# Fitting a nanobody to a patchwork of charges on ComEA

When acidic and basic side chains sit next to each other on a protein surface, a binder charge that attracts one may repel its neighbour. That was the problem at this site on competence protein ComEA from Psychromonas, where helices carrying both kinds of charge lay beside polar loops. The binder was a nanobody (VHH).

Target sequence: MLKIFTYRLLLVASLFLLSTSTQVLATEKVLDVNSAIEVSEKININQAGAKELAAIKGIGTKKAQAIIEYRETNGDFVSVEELVKVKGIGKGTLKKIAPFISL

Starting nanobody: QVQLVESGGGLVQAGGSLTLSCVASGRTSSILAMGWFRQAPGKEREFVAAIRWSGGSTNYADSVKGRFTISRDDAKNTVYLQMNSLKPEETAVYYCAADQDGGRNSKQKYYDYWGQGTQVTVSS

All structures and binding effects described here were computed, not measured. Residues are numbered sequentially along each chain, rather than by an antibody scheme.

In the starting model, the nanobody's CDR2 loop met target Q47 and E72, while CDR3 lay along target residues 46 to 52 and also reached E41, R71 and D76. Each mutant was compared with the parent, meaning the best design up to that point.

## R52K

Replacing arginine with lysine at CDR2 position 52 was predicted to be damaging. Binder R52 had formed a salt bridge with target E72, despite lying near positively charged target R71, whereas the mutant could not be placed reliably. Lysine perhaps kept the repulsion while giving up arginine's broad hydrogen-bonding head.

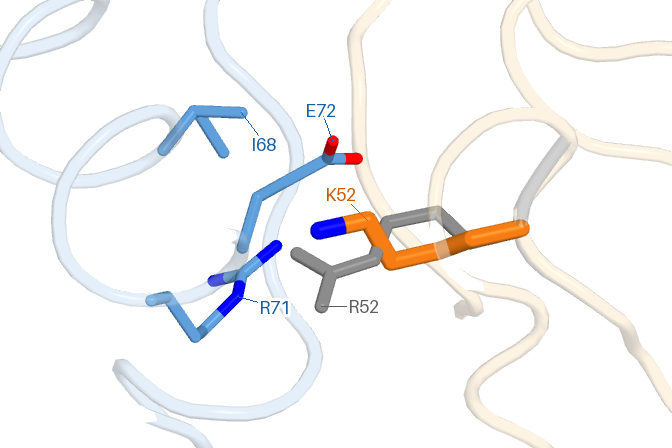
R52K overlaid on the parent's pose, with the old side chain gray, the new one orange, and target I68, R71 and E72 blue. Only one of the repeated predictions is pictured each time, with dashes for its possible hydrogen bonds; a bond that most other predictions lack is treated as absent in the text.

## S54I

With S54I, also in CDR2, the modelled interaction got weaker. The serine had only grazed target E72, and isoleucine left the binding arrangement uncertain. A branched hydrocarbon was plausibly a poor neighbour for a carboxylate, which prefers water or a polar partner.

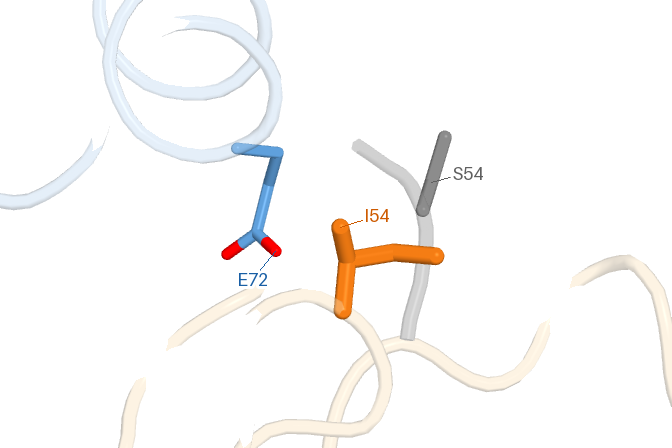
Binder S54I beside target E72.

## N59G

The CDR2 edit N59G was expected to hurt. Asparagine had rested against target Q47, and without it no dependable pose emerged. Glycine removed that side chain and may also have loosened the backbone.

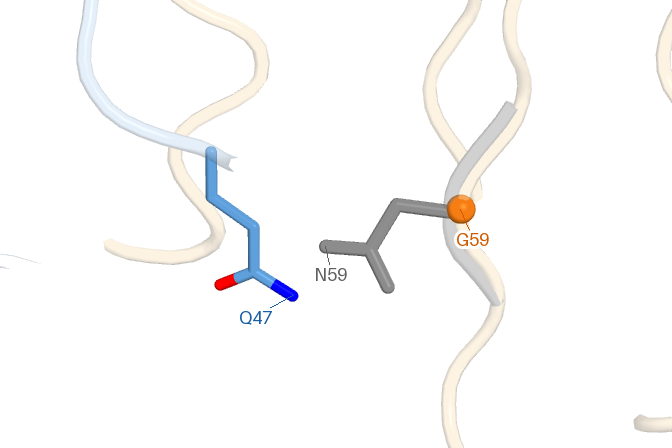
Binder N59G superimposed on the parent's pose near target Q47.

## G103W

G103W, in CDR3, weakened the modelled interaction. The glycine had brushed target Q47, A48, G49 and R71, but the tryptophan mutant found no convincing fit. Light contact need not mean spare room, and the large ring probably had nowhere to go.

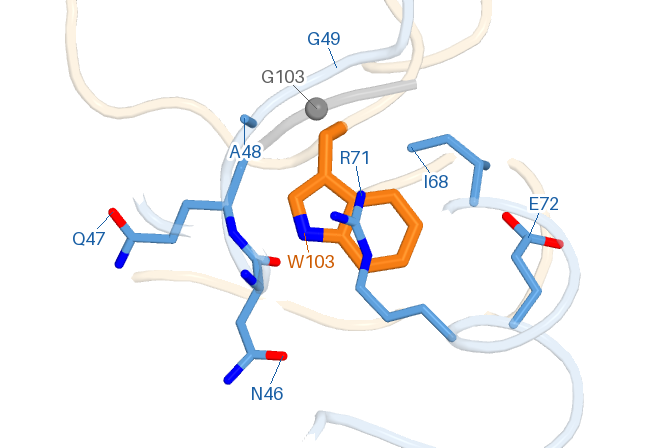
Binder G103W laid onto the parent's pose, among target residues including Q47, A48, G49 and R71.

## R52E

Reversing the charge in CDR2 with R52E was predicted to be advantageous, and this mutant became the parent. Arginine had paired with target E72 while lying close to target R71. Glutamate did the opposite, forming a salt bridge with R71 and accepting E72 as a like-charged neighbour.

Binder G102 also lost its backbone hydrogen bond to target R71. That the exchange was favored anyway suggested that R71 was the better partner for this position.

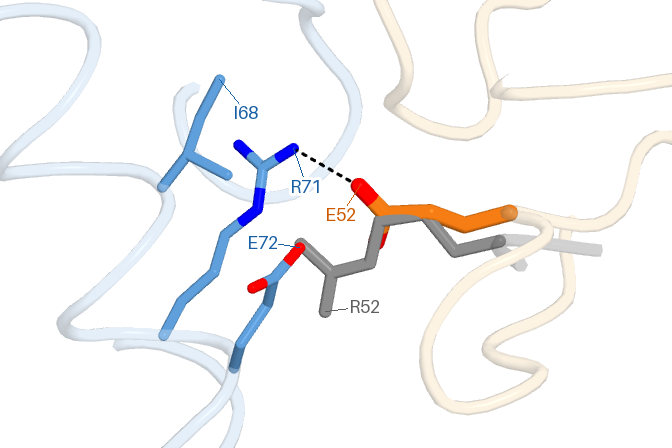
Binder R52E with target I68, R71 and E72.

## G103K

G103K was expected to hurt badly. Where the CDR3 glycine had skimmed the target's Q47 to G49 loop and R71, lysine gave no trustworthy pose. Repulsion from R71 may have contributed, but crowding would explain the tryptophan result as well.

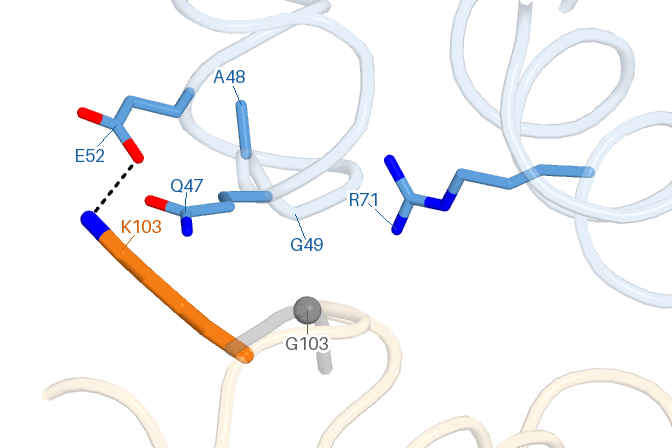
Binder G103K near target Q47, A48, G49, E52 and R71.

## G55R

The modelled interaction got much stronger with G55R, which was carried forward alongside R52E. This CDR2 glycine had made no lasting contact. Arginine lay against target E72 and G75 and hydrogen-bonded to the backbone of E72. Elsewhere, binder D112 regained a salt bridge with target K51 seen in the starting model.

The new side chain reached the end of a target helix, where backbone carbonyls often lack their usual partners. A long, positive hydrogen-bond donor probably suited that setting.

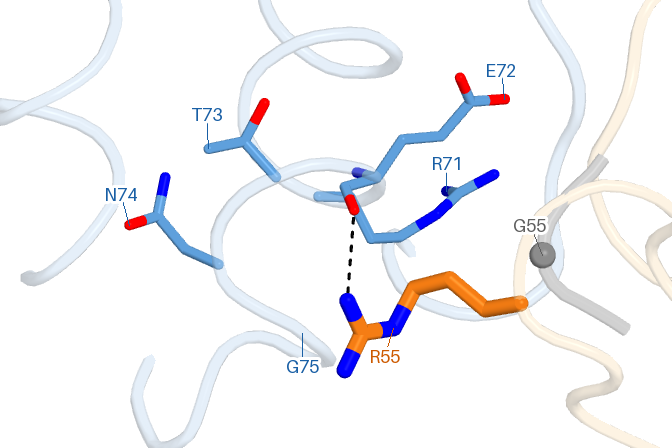
Binder G55R alongside target R71, E72, T73, N74 and G75.

## D101E

Lengthening a CDR3 side chain with D101E was predicted to be severely damaging. Glutamate preserved the packing against target G49 and K51 and the backbone hydrogen bond with target A50, but lost aspartate's salt bridge with K51. Binder D112 lost its bridge to that lysine too, and binder R55 came away from target G75. The charge was unchanged, so the extra methylene apparently upset the geometry.

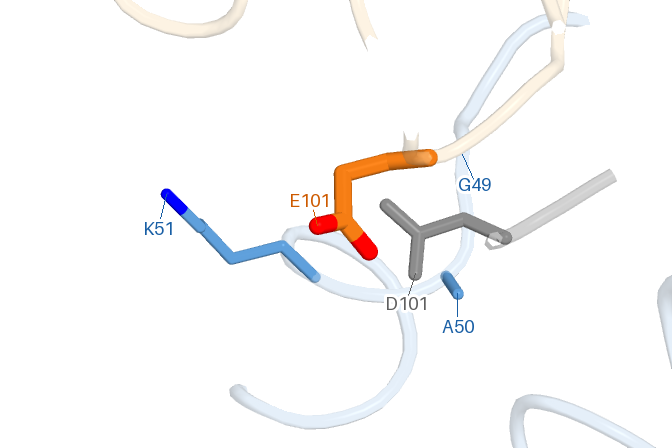
Binder D101E against target G49, A50 and K51.

## K107V

K107V made the modelled interaction far weaker. This CDR3 lysine, originally paired with target E41, lay against target E52 in the parent and formed a salt bridge with it. Valine held no steady contact, presumably because it lacked both reach and charge. Packing between binder R55 and target G75 also disappeared.

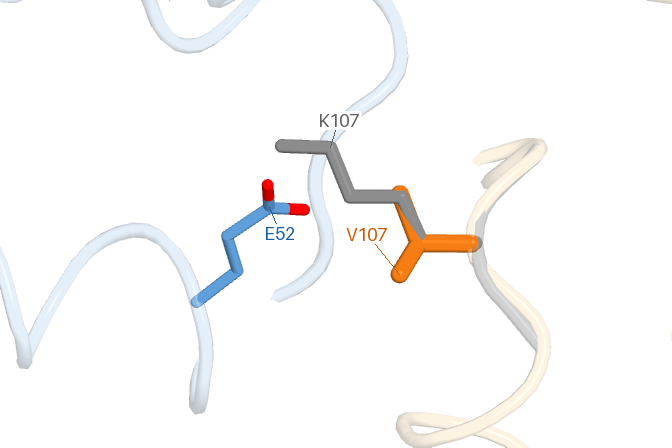
Binder K107V near target E52, with the parent laid onto the mutant's pose.

## S54R

S54R was expected to help, and it joined R52E and G55R in the parent. By this stage the CDR2 serine touched target E72 and hydrogen-bonded to it. Arginine kept the packing and replaced that bond with a salt bridge, although binder K107 no longer packed against target E52. Together with the earlier isoleucine result, this suggested that complementing the charge of E72 mattered more than adding bulk.

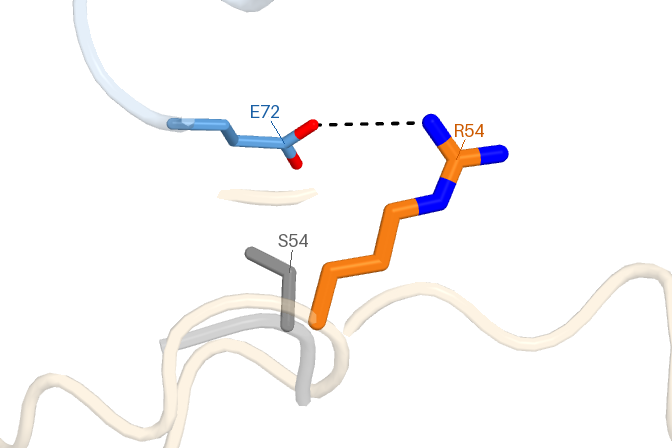
Binder S54R next to target E72.

## E52K

Returning binder position 52 to a positive charge with E52K was predicted to be highly damaging. Its salt bridge switched from target R71 to target E72, and the nanobody shifted. Binder R54 lost its own bridge to E72, binder R55 left target G75, and binder N59 lost a hydrogen bond to target Q47.

New hydrogen bonds from binder R55 and D101 to the target backbone did not compensate. Lysine seemed to compete with R54 for one carboxylate while abandoning R71.

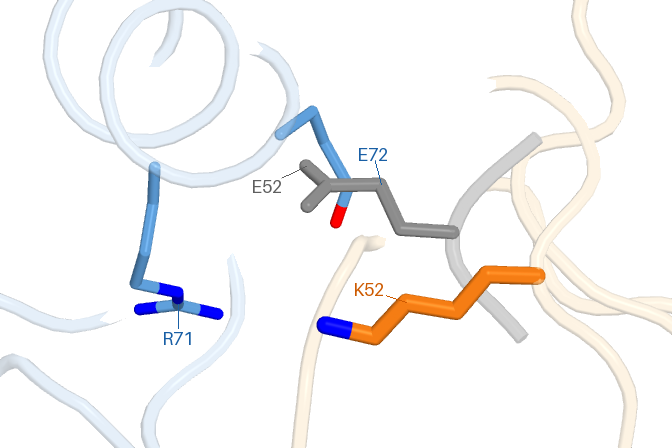
Binder E52K with target R71 and E72.

## Y110R

With Y110R in CDR3, the modelled interaction got much weaker. Arginine retained tyrosine's packing against target E52 and even added a salt bridge to it. Over in CDR2, however, binder R54 stopped packing against target E72, and binder R55 lost its hydrogen bond to the E72 backbone and its contact with target G75. Those losses may have outweighed the local gain.

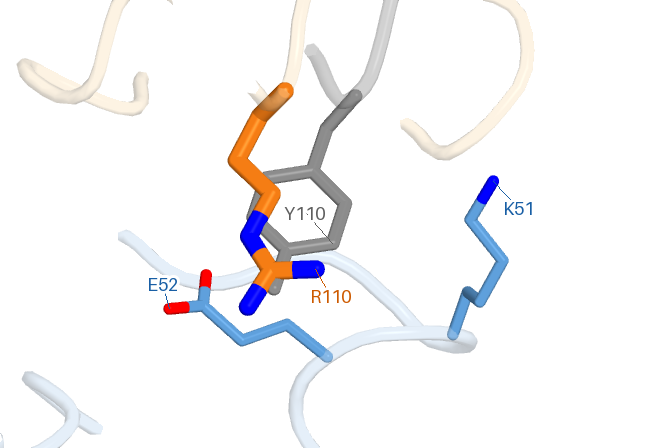
Binder Y110R beside target K51 and E52.

## L32Y

The CDR1 edit L32Y was expected to hurt considerably. Neither leucine nor tyrosine touched the target consistently. Binder G102 recovered its backbone hydrogen bond to target R71, while binder R54 lost its packing against target E72. These small changes did not explain so large an effect.

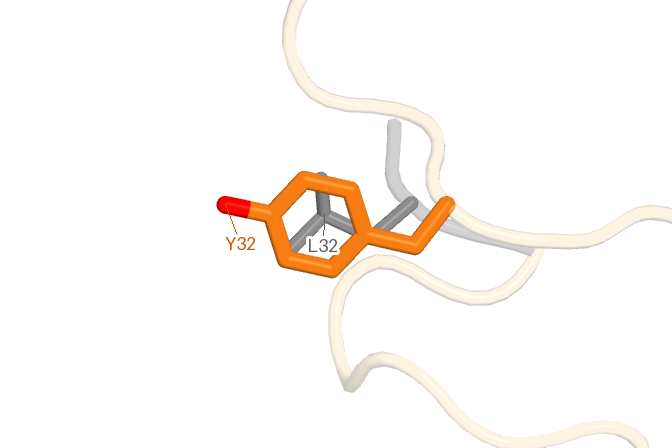
Binder L32Y, with no target residue close enough to be drawn.

## G103E

Introducing an acid into CDR3 with G103E was predicted to be very damaging. Glycine's glancing contacts with target Q47 to G49 and R71 gave way to an unreliable pose. Glutamate might in principle have paired with R71, so its poor showing, like lysine's, pointed to a constraint other than charge.

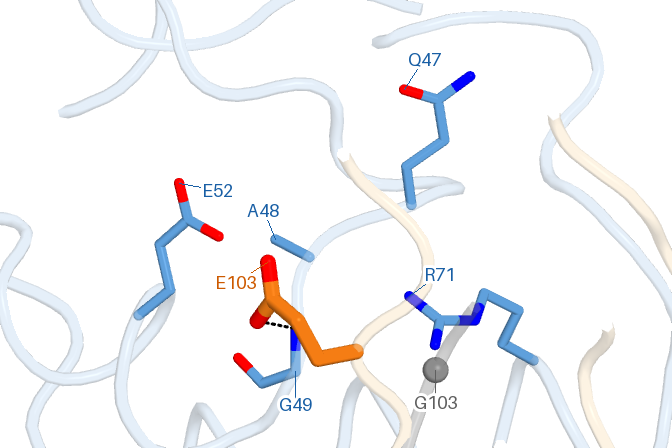
Binder G103E among target Q47, A48, G49, E52 and R71.

## G103Y

G103Y greatly weakened the modelled interaction. With tyrosine replacing the glycine beside target Q47 to G49 and R71, the nanobody again could not be positioned with confidence. Every replacement tried here was large, so the cause could have been limited space, a backbone shape that only glycine adopts easily, or both.

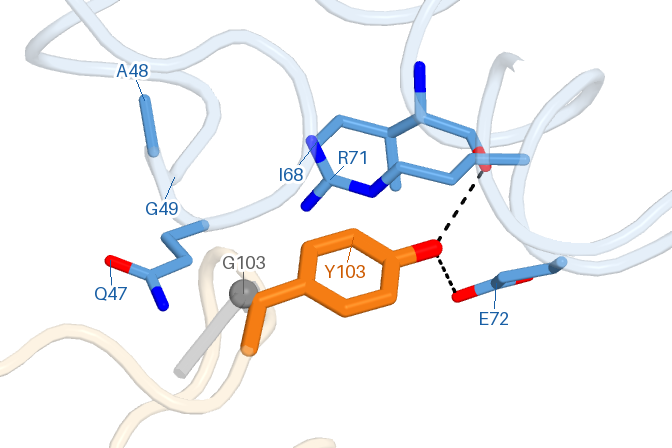
Binder G103Y with target Q47, A48, G49, I68, R71 and E72.

## D101N

Neutralizing the CDR3 aspartate with D101N was expected to hurt. Asparagine kept the packing against target G49 and K51 and the backbone bond with target A50, but target K51 lost its salt bridges to both this position and binder D112. Binder R54 stopped packing against target E72. Binder R55 exchanged its hydrogen bond to the E72 backbone for a salt bridge with target D76, coming close to positive target R71.

Glutamate had kept the charge and asparagine roughly the size, so position 101 appeared to need both.

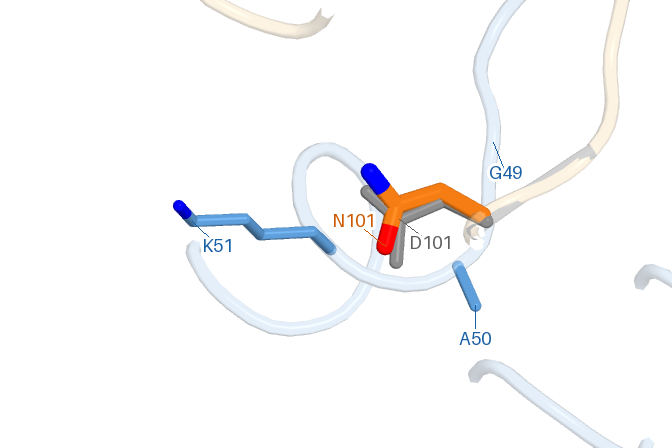
Binder D101N near target G49, A50 and K51, with the parent overlaid on the mutant's pose.

## R52E, S54R and G55R together

The best design carried R52E, S54R and G55R, all in CDR2. Its modelled interaction was far stronger than that of the starting nanobody, and its interface was predicted with confidence.

Final nanobody: QVQLVESGGGLVQAGGSLTLSCVASGRTSSILAMGWFRQAPGKEREFVAAIEWRRGSTNYADSVKGRFTISRDDAKNTVYLQMNSLKPEETAVYYCAADQDGGRNSKQKYYDYWGQGTQVTVSS

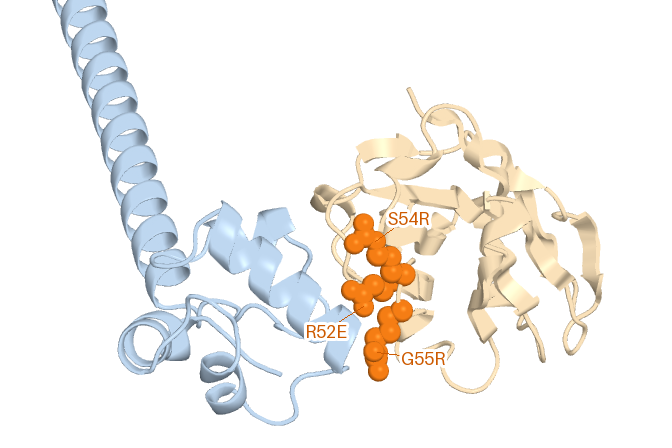
The whole final complex, with the target pale blue, the binder pale orange, and the R52E, S54R and G55R side chains as orange spheres.

## What this target wants from a binder

In CDR2, the predictions favored giving each feature of the target helix its own partner: glutamate at binder position 52 for target R71, arginine at 54 for the carboxylate of target E72, and arginine at 55 for the backbone at the helix end. They also favored keeping the amide of binder N59 against target Q47.

In CDR3, they favored a short acid at 101, sharing target K51 with binder D112, and glycine at 103. Facing target E52, they preferred a long, basic lysine at 107 and an aromatic tyrosine at 110. Binder R104 and N105 hydrogen-bonded to the target loop backbone and reached target D76 and E52 respectively, though neither was varied.

The changes to avoid, by these predictions, were a positive charge at binder position 52, a branched hydrophobic side chain at 54 or 107, extra length or lost charge at 101, and bulk at 103. Even an added salt bridge at 110, or a tyrosine away from the interface at 32, was disfavored, so each edit had to be judged across the whole interface.